The target is large ribosomal subunit protein uL18 from Polynucleobacter asymbioticus.

Target sequence: MNKDESRQRRARQTRIRIAEAQANRLTVIRSNTHISAQVYSPCGTKVVAAASTMEKDLRQAIKNGGNAQAAAQIGKLVAERAVKAGVVDVAFDRSGHRYHGRIKALAEAAREAGLKF

Starting binder sequence: GLSDKDAEDEFEMMLQAVEQGSEINALNALGEVMEDPEDYESLKAFAAKHPKYARLLERLLAQ

Modelled complex:
């Protein structure tokens, strides 16, 4: 990456951070056996919606929290909860994970359930 | 580096973001790939084979 590309990349990162500071944020956290998603308010101090395979009621419904099907269920649930709370437009924070597997499954289910990102 | 399937999935996620009016999410997704030079090289190589994704990449880099 040359100097001009590096500068443009840094400028884009600054624009993204500014825009994210003004948006509700869908954040994903995963481990080998669980996946969780939250929608945070723009200031980051309020959780608008959350869903996790660690929730007591979901443990009974979800035997394996480490697969794509569990991730899709969490994506659907967090999106439904966010939409009920009046949030549709979000910035997507995939916590540095590649867009495949569980992250992809969660994101696509969240979009299908009404979140825009 | 990214497999062709993973590169396609990244591009399709970026396209969906642009189509929904969320170009900033598409830019963020591209930025995440660019954090890993081998992944970014794979993404560029995949785009070179697919005019739709080449145009999307050019558009996002011009931002």
């Amino acid at each position: 990456m040359n100097k001009d590309e590096s500068r443009q990349r840094r400028a884009r990162q600054t624009r993204i951070r500014i825009a994210e500071a003004q948006a509700n944020r869908l954040t994903v956290i995963r481990s080998n056996t669980h996946i969780s998603a939250q929608v945070y308010s723009p200031c980051g101090t309020k959780v608008v919606a959350a869903a996790s395979t660690m929730e007591k009621d979901l443990r009974q419904a979800i035997k394996n929290g480490g697969n794509a099907q569990a991730a899709a269920q969490i994506g659907k649930l967090v999106a439904e909860r966010a939409v009920k709370a009046g949030v549709v437009d979000v910035a997507f924070d995939r916590s540095g994970h590649r867009y495949h597997g569980r992250i992809k499954a969660l994101a696509e289910a969240a979009r299908e359930a009404g979140l825009k990102f | 580096g990214l497999s062709d399937k993973d590169a396609e999935d990244e591009f399709e996620m970026m396209l969906q973001a642009v189509e929904q009016g969320s170009e900033i999410n598409a830019l963020n997704a591209l930025g995440e790939v660019m954090e890993d030079p081998e992944d970014y090289e794979s993404l560029k190589a995949f785009a070179a084979k697919h005019p739709k994704y080449a145009r999307l990449l050019e558009r996002l880099l011009a931002q």

Every structure and outcome described here was computed, and none was measured.

The first round swapped Asp6 to Leu and Asp9 to Gly in the binder's first helix. Asp6 had hydrogen-bonded to and rested against target His100, and Asp9 had formed a salt bridge with target Lys104. The predicted effect was strongly negative, and the starting design remained the running best. The variant could not be placed reliably. Losing two polar anchors is a plausible cause, and glycine may also have loosened the helix.

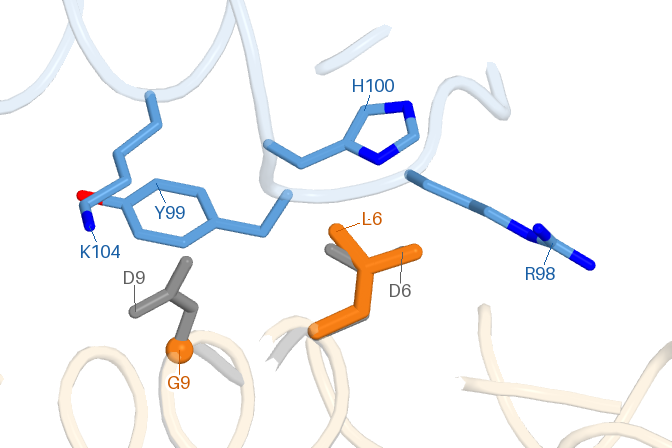
Asp6 to Leu and Asp9 to Gly are overlaid on the earlier pose near target His100 and Lys104, with old side chains gray, new ones orange and target residues blue. These views use one predicted model apiece and draw its polar contacts as dashes; the description keeps to bonds found in a majority of the models.

Round two combined Met13 to Arg in the first helix with Glu32 to Gln and Glu35 to Met in the second. Met13 had lain against target Tyr99, its backbone bonding to target Arg111; Glu32 had touched target Arg94, and Glu35 had paired with target Arg9. The variant was a much poorer predicted binder and was dropped. No dependable pose emerged, perhaps because all three swaps made the binder less negative beside an arginine-rich surface.

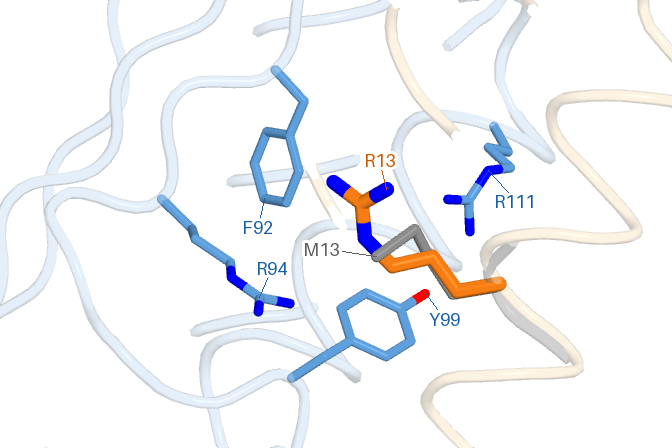
Met13 to Arg is shown with target Phe92, Arg94, Tyr99 and Arg111.

Round three changed Gly1 to Tyr at the binder's tip and Ala17 to Gly in the first helix. Gly1 had grazed target Arg98, and Ala17 target Arg111 and Phe117. The pair was inferior by the score and was not kept. Target Arg98 gained a hydrogen bond to the binder's Tyr1 backbone and a salt bridge with its Asp6, but packing on target His100 and Tyr99 diminished, and the backbone bond to target Arg111 disappeared. Glycine may have unsettled the helix, though it was not tested alone.

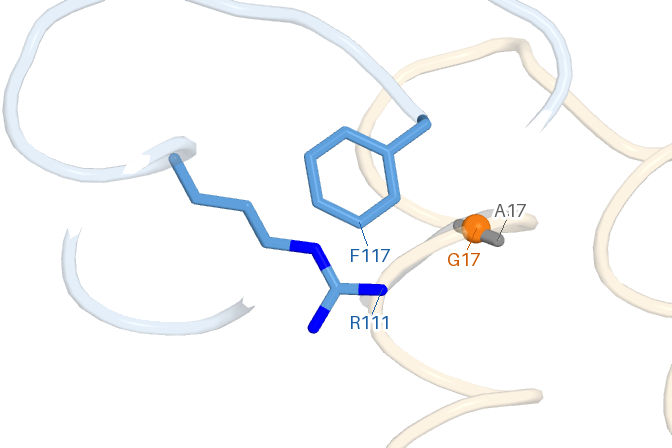
Ala17 to Gly is shown beside target Arg111 and Phe117.

Round four swapped Gln16 to Leu, where the first-helix glutamine had hydrogen-bonded to and leaned on target Arg111. Predicted binding was essentially unchanged, and the running best stood. Leucine still lay against the arginine, while both the side-chain bond and the backbone bond from binder Met13 were lost. Those bonds may have been worth little, or leucine's packing may have compensated.

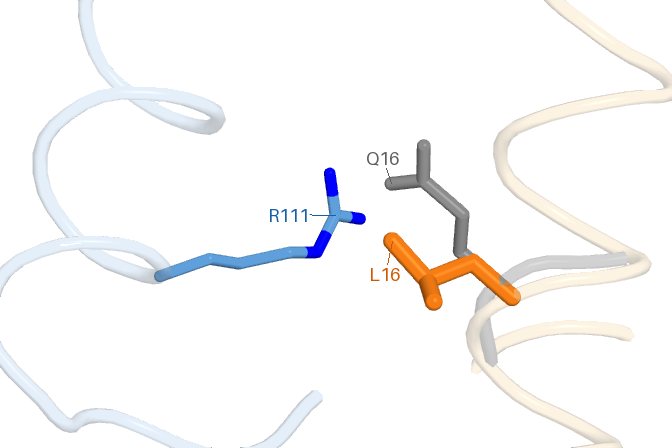
Gln16 to Leu is shown next to target Arg111.

Round five made Asp9 to Lys, Glu10 to Arg and Met34 to His. Asp9 had paired with target Lys104. Glu10, also in the first helix, had formed a salt bridge with target Arg94 and both touched target Tyr99 and hydrogen-bonded to its backbone. The backbone of Met34, in the second helix, had bonded to target Arg9. The set was predicted to impair binding greatly and was discarded. No trustworthy complex was found, probably because two new positive charges faced positive target residues.

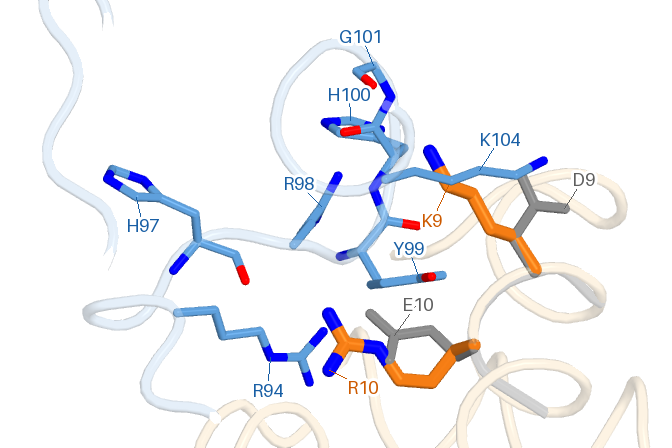
Glu10 to Arg and Asp9 to Lys are overlaid on the earlier pose near target Arg94, Tyr99 and Lys104.

Round six swapped only Glu10 to Gln, at the contact with target Arg94 and Tyr99. The result was far inferior by the score, so glutamate stayed. The binder's placement became uncertain. Glutamine has nearly the same size and can still hydrogen-bond, which suggests that the negative charge itself mattered.

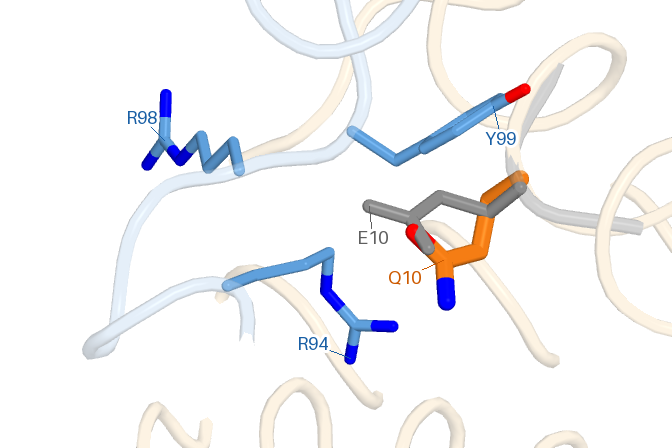
Glu10 to Gln is shown with target Arg94, Arg98 and Tyr99.

Round seven changed Met13 to Glu, replacing the side chain that lay against target Tyr99. The predicted effect was negative, and the swap was left behind. Glutamate kept that contact and added a salt bridge with target Arg111. The bridge probably did not repay the cost of putting a charge in an aromatic neighborhood.

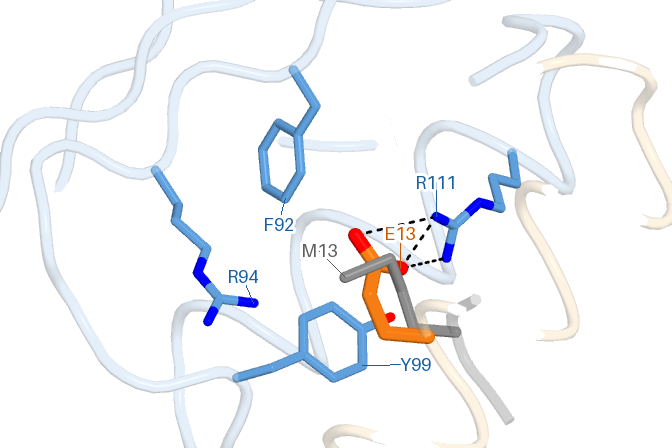
Met13 to Glu is shown among target Phe92, Arg94, Tyr99 and Arg111.

Round eight brought Glu10 to Phe, Glu32 to Met and Met34 to Lys. Both glutamates had contacted target Arg94, and the Met34 backbone had bonded to target Arg9. This was a far poorer predicted binder, and nothing was kept. It had no reliable pose, consistent with a need for the charge at binder position 10, though the other swaps may have contributed.

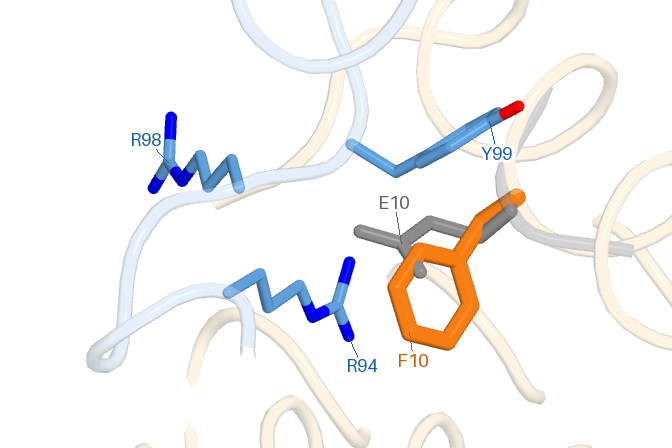
Glu10 to Phe is overlaid on the earlier pose beside target Arg94, Arg98 and Tyr99.

Round nine swapped Asp6 to Glu, Glu10 to Ser and Asn28 to Asp. The two acids had engaged target His100 and Arg94, respectively, while Asn28, in the second helix, had touched target Ile16 and bonded to the backbone of target Phe92. The predicted effect was sharply negative, and the set was dropped. Its contacts could not be read with confidence, but removing the binder's Glu10 charge may have been enough.

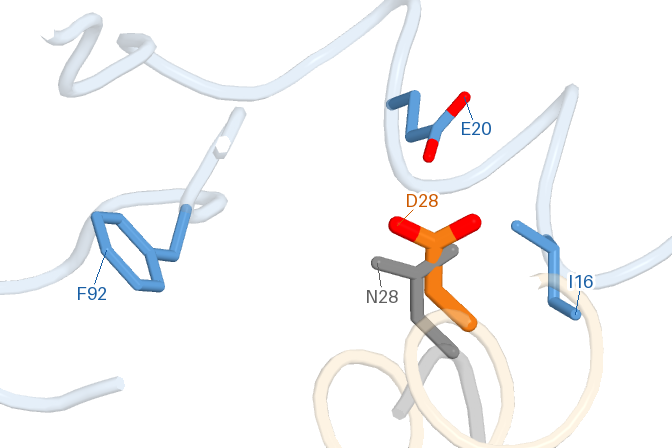
Asn28 to Asp is shown with target Ile16, Glu20 and Phe92.

Round ten changed Ala17 to Asp, where alanine had only brushed target Arg111 and Phe117. The swap was predicted to impair binding severely and was not retained. No clear docking arrangement remained. Despite the nearby arginine, a larger, charged group may have fitted badly beside the phenylalanine ring; light contact need not mean spare room.

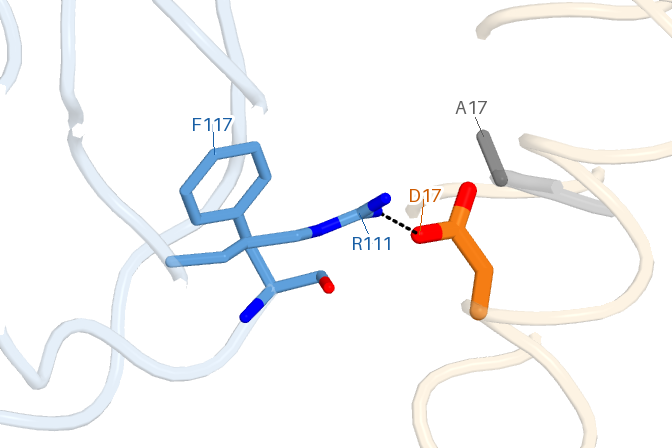
Ala17 to Asp is shown beside target Arg111 and Phe117.

Round eleven tried Glu10 to Asp, shortening the acid that had reached target Arg94 and the target Tyr99 backbone. The variant was inferior by the score, and glutamate again stayed. The pose was uncertain, but the penalty was smaller than with glutamine, suggesting that charge preserved part of the benefit and that reach mattered too.

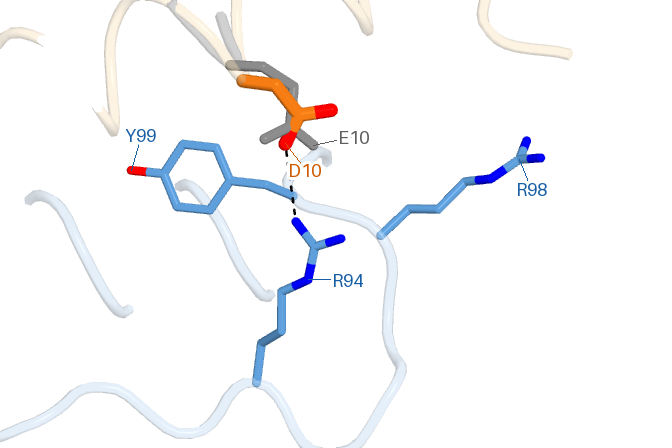
Glu10 to Asp is shown with target Arg94, Arg98 and Tyr99.

Round twelve paired Lys5 to Arg with Asn28 to Leu. Lys5, in the first helix, had sat near the like charge of target Lys104, and Asn28 had contacted target Ile16 and the target Phe92 backbone. The pair was predicted to improve binding greatly and became the running best. Binder Arg5 made no lasting target contact, while Leu28 gave up the hydrogen bond and stayed against target Ile16. Reduced repulsion, a better hydrophobic match or both could explain the gain.

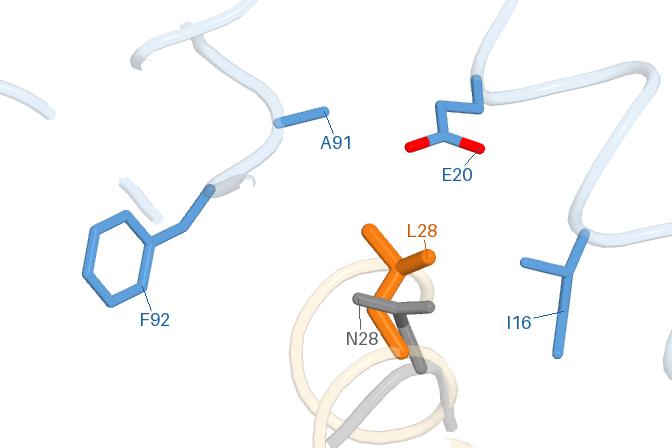
Asn28 to Leu is shown with target Ile16, Glu20, Ala91 and Phe92.

Round thirteen swapped Met13 to Phe, where methionine had rested on target Tyr99. The predicted effect was positive, and the swap was carried forward. The ring nestled against target Phe92, Tyr99, Arg111 and Phe117 and the backbone bond to Arg111 survived, although binder Glu10 lost its packing on target Tyr99. A broad nonpolar ring probably filled this aromatic pocket more fully.

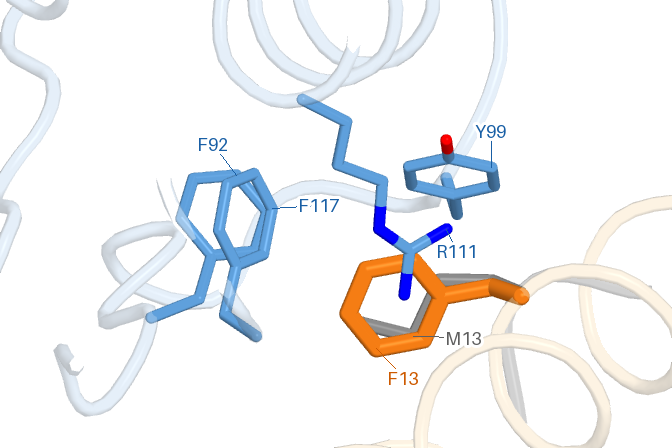
Met13 to Phe is shown among target Phe92, Tyr99, Arg111 and Phe117.

Round fourteen changed Leu60 to Asp in the fourth helix, where leucine had skimmed target Arg12. The predicted effect was neutral, and leucine was retained. Aspartate found no stable partner. Elsewhere, binder Leu28 reached target Arg17 and Ile18, and binder Glu32 bonded to target Thr14, while binder Ile24 and Leu27 left the patch around target Ile16. These gains and losses may have cancelled.

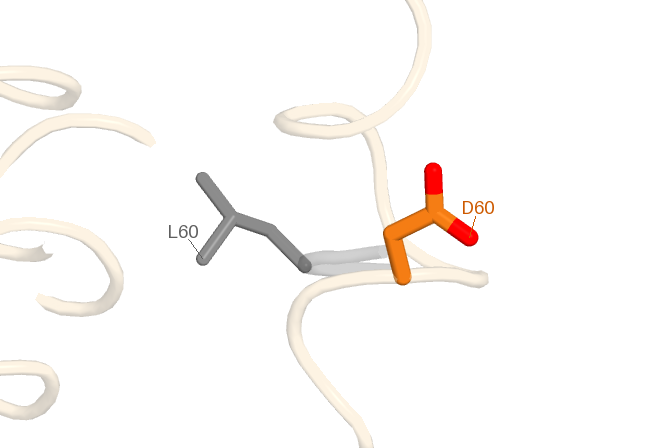
Leu60 to Asp is shown with the old binder overlaid on the new pose and no target residue near enough to draw.

Round fifteen combined Asp4 to Glu in the first helix with Leu27 to Lys and Glu35 to Met in the second. Asp4 had lacked a regular partner, Leu27 had touched target Ile16, and Glu35 by now only grazed target Arg9. The variant was a better predicted binder and became the running best. Binder Glu4 and Lys27 made no persistent contacts, but Met35 lay along target Arg10 and Gln13. Binder Leu28 moved from target Ile16 to Arg17 and Ile18, binder Glu32 met target Arg10, and binder Ile24 left target Ile16 and Ala19. The second helix may have seated better, though no single swap can be credited.

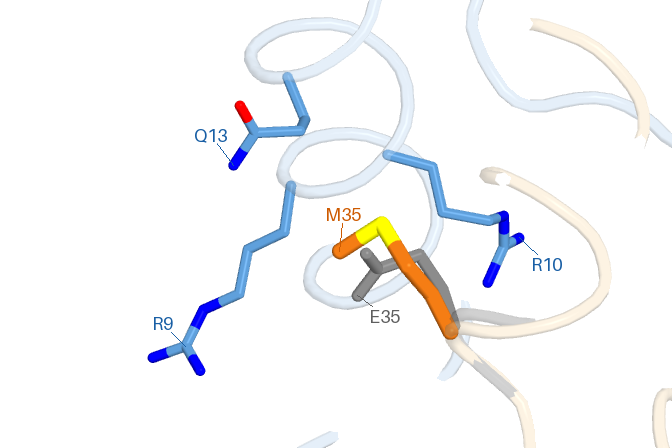
Glu35 to Met is shown near target Arg9, Arg10 and Gln13, with the old binder overlaid on the new pose.

Round sixteen made Asp6 to Gln, Ser22 to Met and Glu58 to Ala. Asp6 had bonded to target His100; Ser22, in the loop after the first helix, had touched target Phe117; and Glu58, in the fourth helix, had no consistent contact. The set was far inferior by the score and was discarded. Binder Gln6 only brushed target Arg98 and His100, while binder Met22 spread over target Asp89, Lys116 and Phe117. The lost hydrogen bond or the added bulk in the loop could have been responsible.

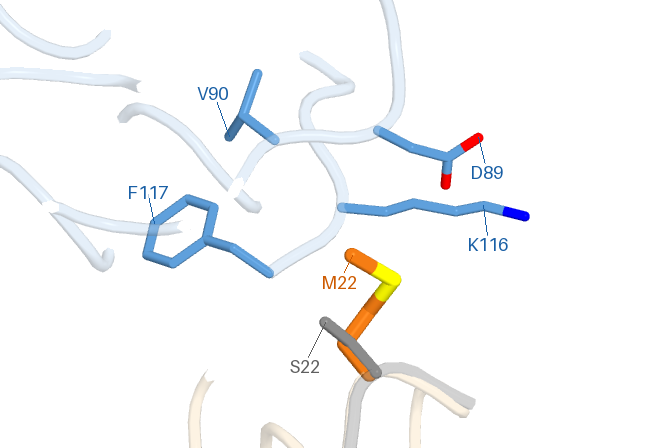
Ser22 to Met is shown with target Asp89, Val90, Lys116 and Phe117.

Round seventeen swapped Ser22 to Phe alone, at the same contact with target Phe117. It was predicted to impair binding greatly, so serine stayed. The ring touched target Asp89, Val90 and Phe117, and these added contacts do not explain the loss. Both variants at this position fit the idea that the loop needed a small residue.

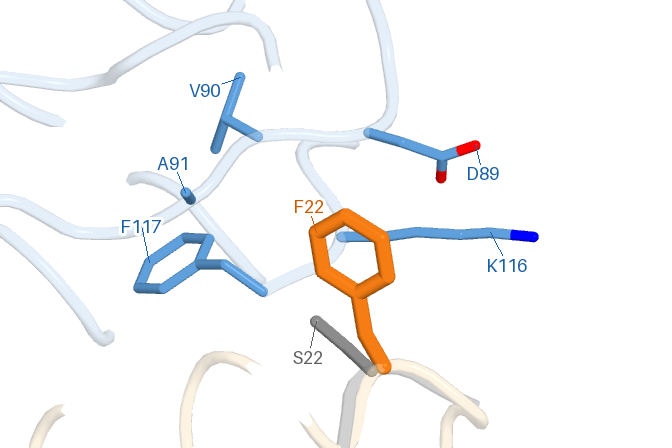
Ser22 to Phe is shown with target Asp89, Val90, Ala91, Lys116 and Phe117.

Round eighteen changed Met35 to Ile, where methionine had lain along target Arg10 and Gln13. The predicted effect was strongly negative, and methionine was kept. The complex could no longer be modelled with confidence. Isoleucine is shorter and branches near the backbone, so it may have been unable to follow those long side chains.

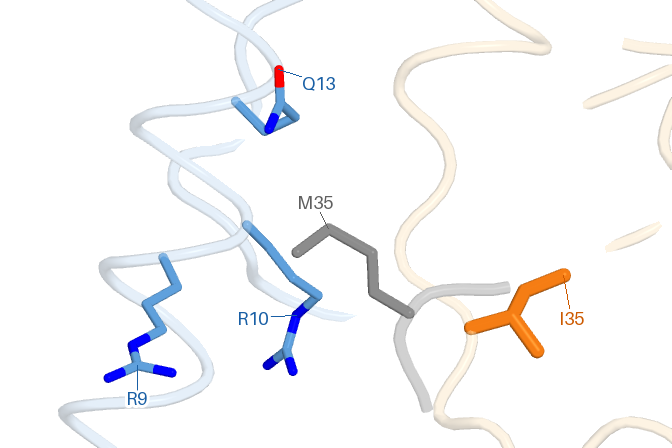
Met35 to Ile is overlaid on the earlier pose near target Arg9, Arg10 and Gln13.

Round nineteen paired Phe13 to Gln with Ala17 to Asp. Phe13 had occupied the target's aromatic pocket, and Ala17 had sat at its edge by target Arg111 and Phe117. The variant was a much poorer predicted binder and was dropped. It had no dependable pose. Aspartate at binder position 17 had already been damaging alone, and removing the ring probably added to the harm.

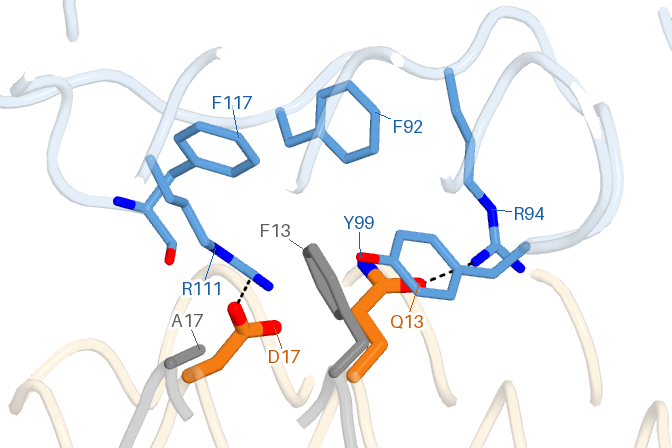
Phe13 to Gln and Ala17 to Asp are shown with target Phe92, Tyr99, Arg111 and Phe117.

The overall best design came from round fifteen and carried Asp4 to Glu, Lys5 to Arg, Met13 to Phe, Leu27 to Lys, Asn28 to Leu and Glu35 to Met. It was far superior to the start by the score, with a confidently predicted interface.

Final binder sequence: GLSERDAEDEFEFMLQAVEQGSEINAKLALGEVMMDPEDYESLKAFAAKHPKYARLLERLLAQ

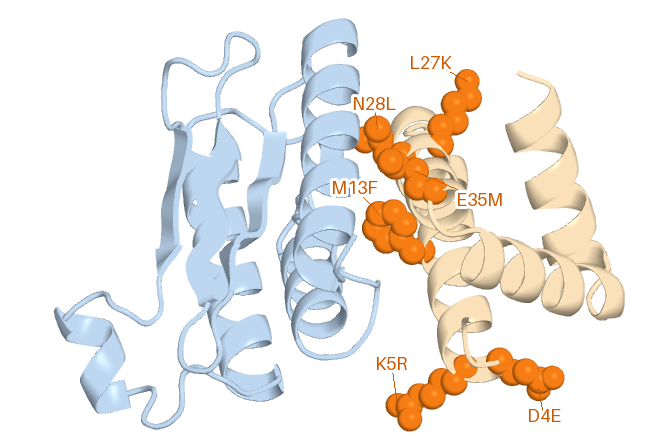
The final complex is shown with the target pale blue, the binder pale orange and the side chains that differ from the start as orange spheres.

The predictions favored a binder that met this target's basic residues with acids and its aromatic pocket with a ring. Binder Glu10 appeared to need both its charge and its length to engage target Arg94 and the Tyr99 backbone. Binder Asp6 and Asp9 held target His100 and Lys104, though neither was swapped alone, and binder Glu32 and Asp39 paired with target Arg94 and Arg98. Phenylalanine was the best residue tried at binder position 13, against target Phe92, Tyr99, Arg111 and Phe117.

On the binder's second helix, the predictions favored a long, flexible methionine at 35 against target Arg10 and Gln13, and probably leucine at 28 against target Thr14, Arg17 and Ile18. Binder Gln20 and Asn25 supplied hydrogen bonds to the target backbone and went untested. The predictions argued against neutralizing or reversing the binder's first-helix interface acids, and against a charge at position 13, aspartate at 17, a bulky residue at 22 or isoleucine at 35.